A nanobody on the helices of a bacterial DNA specificity domain

Trp108 is the most distinctive residue of this site: a large aromatic side chain on a helix of the target, open to contact by a binder. The target is a type I restriction modification DNA specificity domain-containing protein from Bacteroidota. Proteins of this family help restriction enzymes recognise particular DNA sequences. Near Trp108 lie the greasy helical residues Leu151, Ile152, Ile155 and Leu158, with polar or charged neighbours in Asn142, Thr148, Arg161 and Glu162.

Target sequence: MNLNRKIKLKDIADVFSGIYERTDPAGNILYLQTKDCSNSIATKYASRVFPTPKAQKNLLQNNDILFACKGTNYLCLTYKQEEDAVASTSFFVIRVKSDKVLPEYLCWFLRQPATKNYFKTFQTGSATPLIRKQNVEELEINIPELHTQTLIVKIDELSQREKHLQETIIKRKELIIKQLLMNKTI

The binder was a nanobody, numbered here sequentially along its chain.

Starting binder sequence: QVQLQESGGGLVQAGGSLRLSCAASGRTSSIYAVGWFRQAPGTEREFVAAIIVSSGTAYYADSVKGRFTISIDKAKNTVYLQMNSLKPEDTAVYYCAALVQLGPGGFSSYWGQGTQVTVSS

The predicted pose of the binder on its target:
Amino acid sequence: MNLNRKIKLKDIADVFSGIYERTDPAGNILYLQTKDCSNSIATKYASRVFPTPKAQKNLLQNNDILFACKGTNYLCLTYKQEEDAVASTSFFVIRVKSDKVLPEYLCWFLRQPATKNYFKTFQTGSATPLIRKQNVEELEINIPELHTQTLIVKIDELSQREKHLQETIIKRKELIIKQLLMNKTI
Amino acid sequence: QVQLQESGGGLVQAGGSLRLSCAASGRTSSIYAVGWFRQAPGTEREFVAAIIVSSGTAYYADSVKGRFTISIDKAKNTVYLQMNSLKPEDTAVYYCAALVQLGPGGFSSYWGQGTQVTVSS
């Protein structure tokens, strides 16, 4: 029974740091920063870089995970390749190398409270806290069978879609109420 | 351990209805969610619908939304999939799956043996 065996992230994925590149609107490679990421990757206003050798060497691949945990932002998203892109230094790039792990499952796991708490332990204390690549690599992970991963990912995906719709409805109702109250003052 | 038994499959004409049942036995109190998946020959297993046991919140694939309804009878430990307005493309083996929470961040799944649904044109 392998359900109790501890697996480290480095055993199933490679971790890379994001890169620094000089931005230029004339570039044809997206430069993804945390400002471009929330519940999805929004590319409309993303910065761009030229296809330098460094940028070309560090192109994101389909299903790469963009993981920001170094500053006050904590987010994890899978990249779906539609354009050439590189990740900024705000991210670790996590590339799954095992066929026993779905990238979306690993991204879901990284968003869990226990994982957030693991990374918070490196940010406490009197020293300048810095989350390093090794801290990400040494994270212990539960890897259930693939069908279990699929069920978790699908439920999470649909739950997040429903939450987003409900938030949109609440914001629209609040706007309507504000407009009605403004119209009552004469 | 959780055991799942599907029933209610069969042959139906397009536009007809079927109700699938998934009876759960064993340590059912640890079940977090129950889902239905389907697989036609030569295809990948496809999500159909799921329900969160504690809240009764249901989720559906876009291809079945408005036609299928998932529900739960907690007293019988049984989840139902009401399938209306059936189409030939709904033809598949339908599998019930239970997502069991083992602890923080730990899950396991249990699957039934499947039940055949055939929709004739």
């Amino acid at each position: 029974m392998n359900l109790n065996r501890k697996i480290k992230l480095k055993d199933i994925a490679d971790v890379f740091s994001g890169i620094y590149e000089r931005t230029d609107p004339a570039g044809n490679i997206l430069y993804l920063q945390t400002k471009d990421c929330s519940n999805s990757i929004a590319t409309k206003y993303a910065s761009r870089v030229f296809p330098t050798p460094k940028a070309q060497k560090n192109l994101l691949q389909n299903n790469d995970i963009l993981f920001a945990c170094k500053g006050t932002n904590y987010l994890c998203l899978t990249y779906k390749q539609e354009e050439d892109a590189v990740a900024s230094t705000s991210f670790f790039v996590i590339r799954v190398k095992s066929d026993k792990v779905l990238p979306e499952y690993l991204c879901w796991f990284l968003r869990q409270p226990a994982t957030k708490n693991y990374f918070k332990t490196f940010q406490t204390g009197s020293a300048t806290p810095l989350i390093r690549k090794q801290n990400v690599e040494e994270l212990e992970i539960n890897i259930p069978e693939l069908h279990t991963q699929t069920l978790i990912v699908k439920i999470d995906e649909l739950s997040q879609r429903e939450k987003h719709l409900q938030e949109t409805i609440i914001k629209r109702k609040e706007l309507i109420i504000k407009q009605l109250l403004m119209n009552k003052t004469i | 351990q959780v055991q799942l038994q599907e029933s209610g499959g069969g042959l139906v004409q397009a536009g007809g209805s079927l109700r699938l049942s998934c009876a759960a036995s064993g340590r059912t109190s640890s079940i977090y969610a129950v889902g239905w998946f389907r697989q036609a020959p030569g295809t990948e297993r496809e999500f159909v619908a799921a329900i969160i046991v504690s809240s009764g919140t249901a989720y559906y694939a876009d291809s079945v939304k408005g036609r299928f309804t998932i529900s739960i009878d907690k007293a019988k430990n049984t989840v139902y999939l009401q399938m209306n307005s059936l189409k030939p493309e709904d033809t598949a083996v339908y599998y019930c799956a239970a997502l069991v929470q083992l602890g923080p961040g730990g899950f396991s799944s249990y699957w039934g043996q499947g039940t055949q649904v055939t929709v004739s044109s």

In the starting model, the binder's CDR3 loop supplied Leu99 against Leu151 and Ile152, and Phe107 against Trp108 and Ile152. Its framework residues Phe37, Phe47 and Trp111 added greasy or aromatic contacts, and Asp62 formed a salt bridge with the target's Arg161. All structures, and every verdict on whether a mutation strengthened, weakened or preserved binding, came from computation, not from experiment. Each mutant was built on the incumbent, the best design so far, and compared with it.

1. The first mutant combined two mutations, A50Q in CDR2 and G105Y in CDR3. Ala50 had rested on the target's Ile155, while Gly105 had made a backbone hydrogen bond to Asn142. Together the mutations were expected to hurt binding badly, and the incumbent stayed. The model gave no trustworthy placement of the mutant, so its new contacts are unknown. A polar Gln beside greasy Ile155 may have been unfavourable, but the pair cannot be separated.

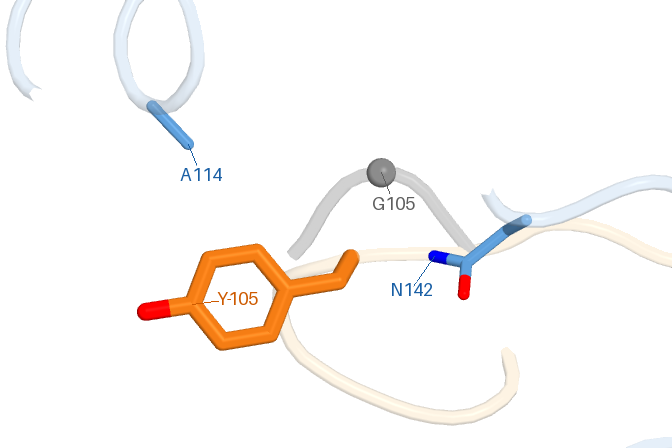
G105Y laid onto the earlier design's pose, with the old side chain in gray, the new one in orange and the target's Ala114 and Asn142 in blue. Here and below, any dashes link polar atoms that lie close in one sampled model; the text counts only contacts that most of the models share.

2. The next mutation was L99I, in CDR3. Leu99 had sat against the target's Leu151 and Ile152. The predicted effect was strongly negative, and the incumbent was kept. No reliable pose emerged, so there are no new contacts to read. Leu and Ile are equally greasy and equal in size, so the difference probably lay in shape: Ile branches closer to the backbone.

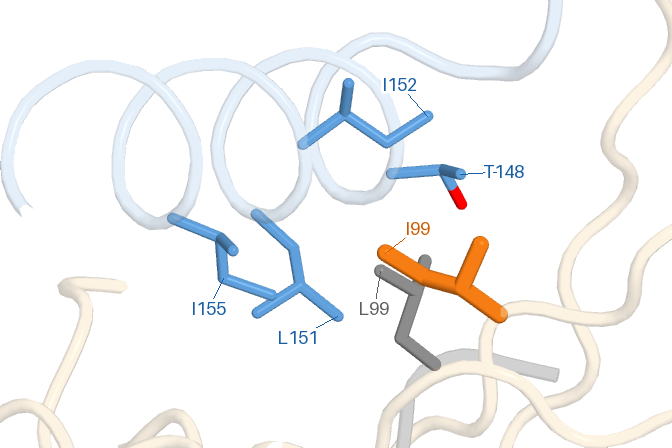
L99I beside the target's Thr148, Leu151, Ile152 and Ile155.

3. This mutant carried G106S and S109K, both in CDR3. Gly106 had only grazed the target's Asn142. Ser109 had done more, with hydrogen bonds to Glu145 and Thr148, one of them from its backbone to Thr148. Binding was expected to suffer greatly, and neither mutation was carried forward. The mutant's pose could not be trusted. Lys is far bulkier than Ser and may not have fitted, although the result belongs to the pair.

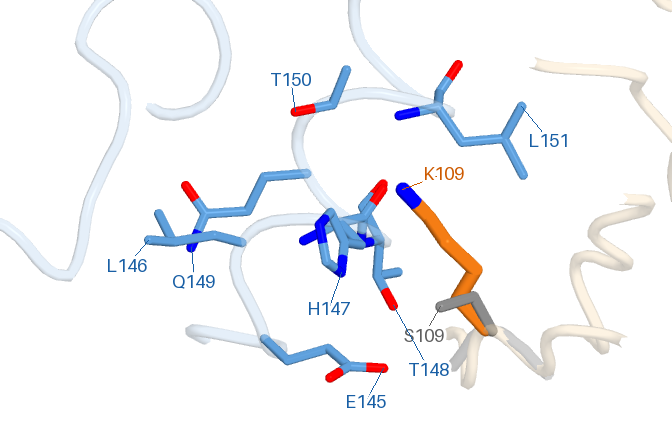
S109K laid onto the earlier design's pose, near the target's Glu145, His147 and Thr148.

4. Here the mutation was I52F, in CDR2. Ile52 had made only slight contact with the target's Ile155. The predicted effect was again heavily negative, leaving the incumbent in place. With no dependable pose, the contacts of Phe52 are unknown. Phe is as greasy as Ile, so its larger ring, not its polarity, is the likelier problem.

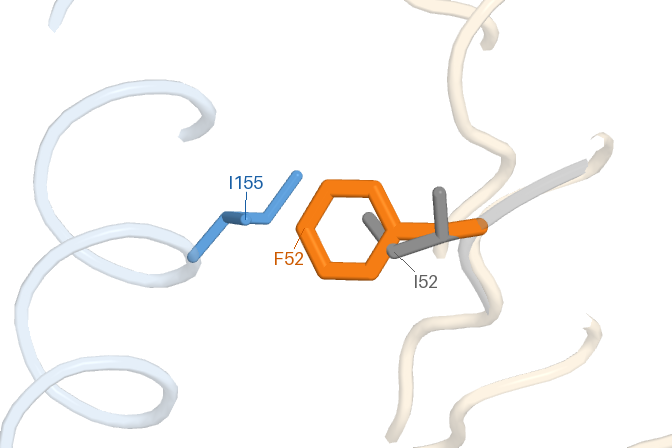
I52F laid onto the earlier design's pose, beside the target's Ile155.

5. S108L replaced a small polar CDR3 residue with a larger, greasy one. Ser108 had lightly touched the target's Thr148. The predicted effect was neutral, and the incumbent was retained. Leu108 exchanged that light touch for an equally light one with Leu3, near the start of the target chain. Having so little contact either way may explain why the swap mattered so little.

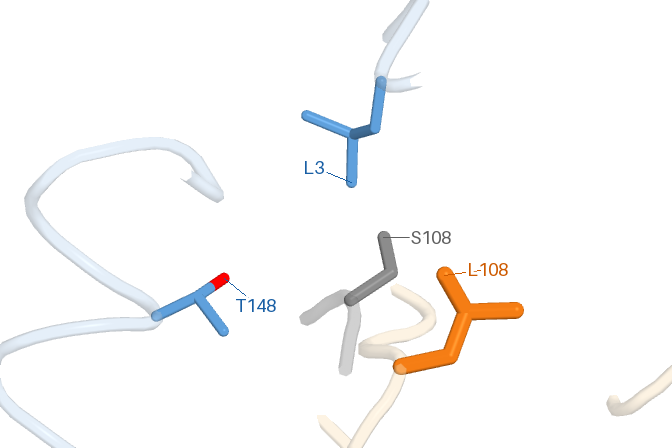
S108L with the target's Leu3 and Thr148.

6. The single mutation S109H returned to the CDR3 serine that hydrogen-bonded to the target's Glu145 and Thr148 and rested against Thr148. It was expected to hurt binding severely, so Ser109 remained. No confident placement was obtained, and the fate of those hydrogen bonds cannot be read. His is much larger than Ser, and lack of room is a plausible cause.

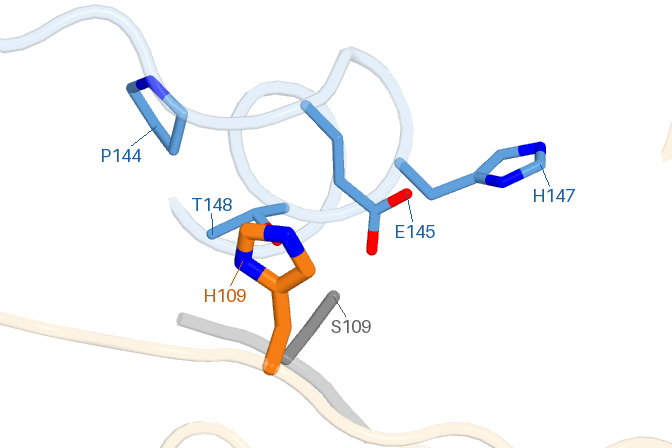
S109H laid onto the earlier design's pose, near the target's Pro144, Glu145, His147 and Thr148.

7. L99R put a long, positively charged side chain where Leu99 had covered the target's Leu151 and Ile152. A large loss of binding was predicted, and the incumbent was unchanged. The mutant had no pose worth interpreting. Burying a charge against two greasy residues is costly, which probably accounts for the result.

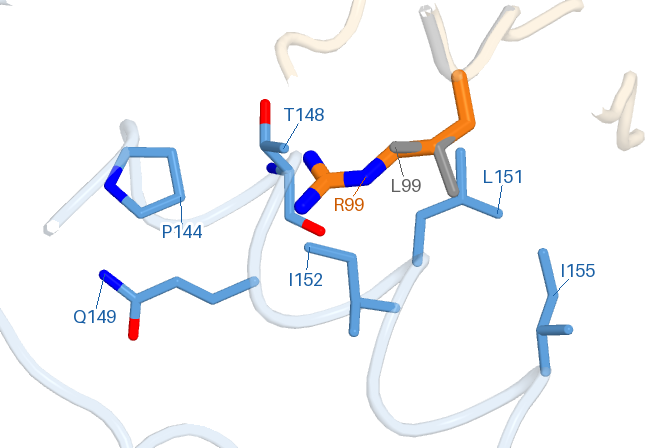
L99R laid onto the earlier design's pose, near the target's Leu151, Ile152 and Ile155.

8. Two CDR3 mutations came together, F107T and S109T. Phe107 had lain against the target's Trp108 and Ile152; Ser109 had bonded to Glu145 and Thr148. The predicted effect of the pair was very negative, and both were dropped. The model again settled on no reliable pose. F107T removed an aromatic ring from beside Trp108, which may have contributed, but S109T could also have done harm.

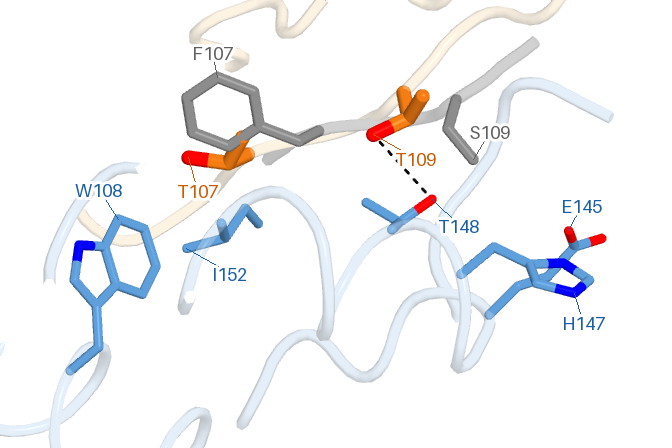
F107T and S109T with the target's Trp108, Glu145, His147, Thr148 and Ile152.

9. I52Y placed a second kind of aromatic ring at the CDR2 position that had slightly touched the target's Ile155. Binding was expected to be much weaker, and Ile52 stayed. No trustworthy contacts could be assigned to Tyr52. As with Phe, the likeliest objection is size, since both rings are bulkier than Ile.

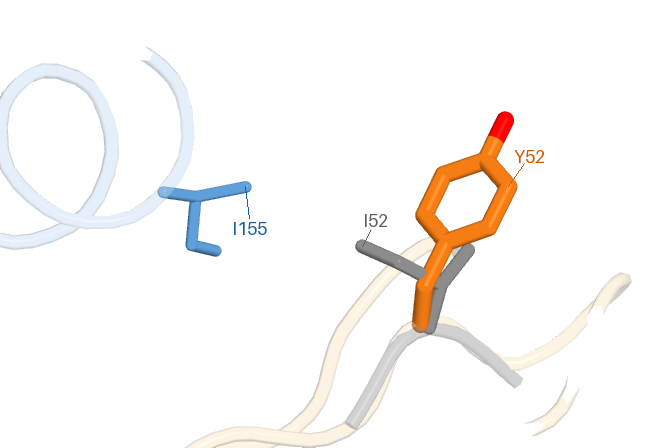
I52Y beside the target's Ile155.

10. G105M gave a long, flexible, greasy side chain to a CDR3 position that had offered the target only a backbone hydrogen bond, to Asn142. This mutation was expected to help, and the mutant became the incumbent. Met105 kept the backbone bond and added contacts with Phe109 and Gln112. Nearby, the binder's Ser109 exchanged its hydrogen bond to Glu145 for one to His147. The new greasy contact with Phe109 is a likely source of the gain.

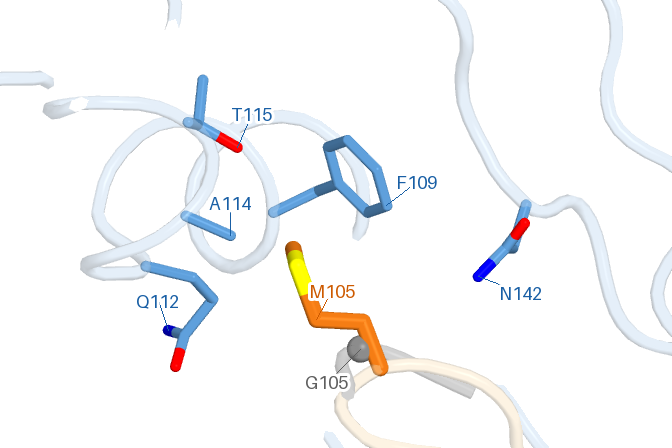
G105M with the target's Phe109, Gln112, Ala114, Thr115 and Asn142.

11. The next mutant joined G106L and F107Y, neighbours in CDR3. Gly106 had brushed the target's Asn4 and Asn142, while Phe107 had covered Trp108 and Ile152 and made a backbone hydrogen bond to Asn4. The predicted effect was positive, and both mutations entered the incumbent. Leu106 now made fuller contact with Asn4 and Asn142, and Tyr107 kept all the contacts of Phe107. The added bulk of Leu106 may have helped, but no mutant tested either change alone.

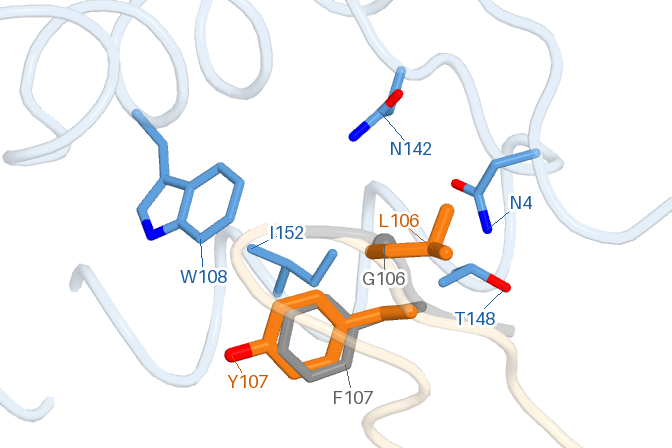
G106L and F107Y with the target's Asn4, Trp108, Asn142, Thr148 and Ile152.

12. A33Y enlarged a CDR1 residue that had barely reached the target's Ile155. It was expected to help, and Tyr33 was carried forward. Its side chain formed a hydrogen bond to the backbone of Leu151 and rested on Leu151 and Ile155. The binder's Tyr59 also gained contact with Ile155, while Trp111 lost its contact with His147. Tyr suits this spot plausibly because it offers both a greasy ring and a polar hydroxyl.

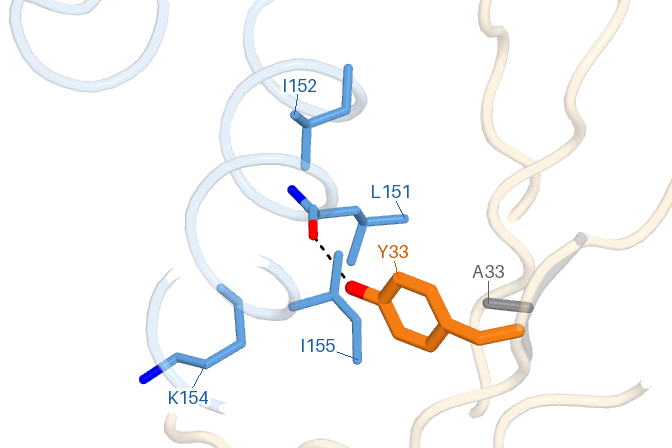
A33Y with the target's Leu151, Ile152, Lys154 and Ile155.

13. Y107D exchanged the CDR3 aromatic ring lying on the target's Trp108 and Ile152 for a small, negatively charged side chain. The predicted effect was negative, though not among the most severe, and Tyr107 was kept. Asp107 still touched Ile152 but lost Trp108. Elsewhere, Met105 lost Gln112 and Trp111 regained His147. A charge is a poor substitute for a ring beside Trp108, which probably explains the loss.

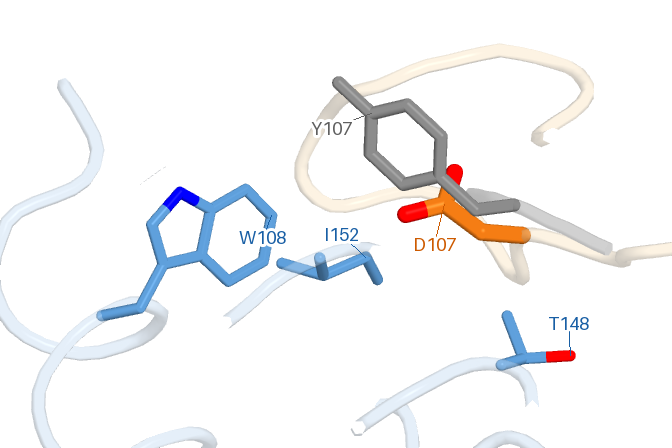
Y107D with the target's Trp108, Thr148 and Ile152.

14. Y59A cut back a CDR2 side chain that had spanned the target's Ile155, Leu158, Ser159 and Glu162. Binding was expected to fall sharply, and the incumbent kept Tyr59. Ala59 touched only Leu158. Around it, Phe47 lost Leu158 and Asp62 lost its salt bridge with Arg161; Ile52 gained Leu158 and Trp111 gained His147, without making up the predicted shortfall. The lost bulk of the ring is the simplest explanation.

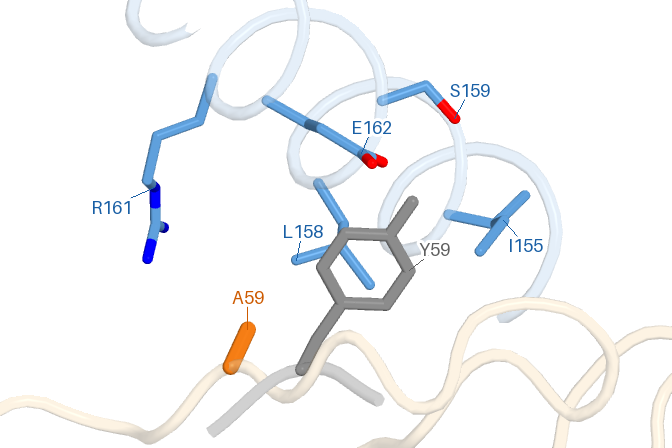
Y59A with the target's Ile155, Leu158, Ser159, Arg161 and Glu162.

15. M105S shortened the CDR3 side chain that had touched the target's Phe109, Gln112 and Ala114, above a backbone hydrogen bond to Asn142. No meaningful change in binding was predicted, so Met105 stayed. Ser105 gave up Gln112 and Ala114 but kept Phe109 and the backbone bond. Those two surviving contacts may be the ones that count here.

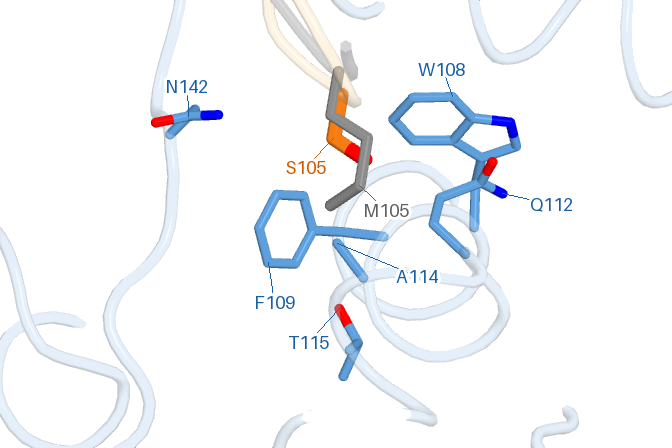
M105S with the target's Phe109, Gln112, Ala114 and Asn142.

The best design overall was therefore the incumbent from the twelfth mutant, carrying A33Y, G105M, G106L and F107Y. It was predicted to bind far better than the starting design, with a confidently modelled interface.

Final binder sequence: QVQLQESGGGLVQAGGSLRLSCAASGRTSSIYYVGWFRQAPGTEREFVAAIIVSSGTAYYADSVKGRFTISIDKAKNTVYLQMNSLKPEDTAVYYCAALVQLGPMLYSSYWGQGTQVTVSS

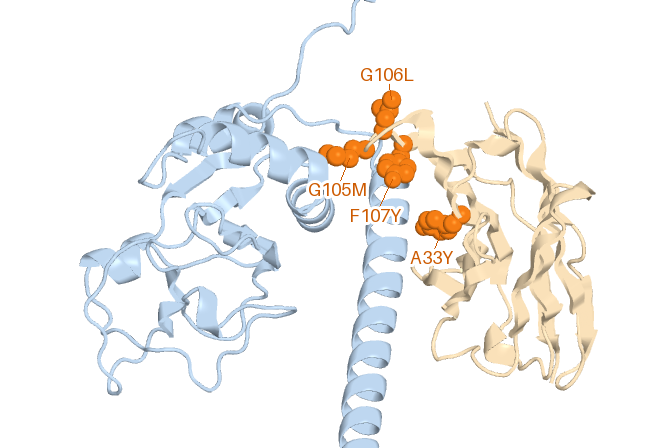
The whole final complex, with the target in pale blue, the binder in pale orange and the side chains that differ from the start shown as orange spheres.

What this target wants from a binder, as far as the predictions go, is a closely fitted greasy and aromatic surface with a few polar contacts. Leu151 and Ile152 favor Leu at position 99; neither Ile, with its different shape, nor charged Arg was tolerated. Trp108 favors an aromatic residue at 107, where Phe and Tyr both served and Asp did not. Thr also failed there, but only alongside S109T.

Along Ile155 and Leu158, the predictions favor Tyr at 33 and 59, and Ile at 52, where larger rings were rejected. Ser at 109 looks best left alone: His failed by itself, and Lys and Thr failed in pairs. Position 105 gained from Met over Gly, yet Ser did about as well as Met, so a long side chain seems unnecessary; Tyr failed there only together with A50Q. Leu at 106 is promising but was never isolated from F107Y. Position 108 accepted Ser or Leu.

The framework contacts of Phe37, Phe47 and Trp111, and the Asp62 salt bridge to Arg161, were never mutated directly, so keeping them is prudent, not proven. Above all, the predictions advise against charge on the greasy patch, oversized side chains at 52 and 109, and trimming the ring at 59.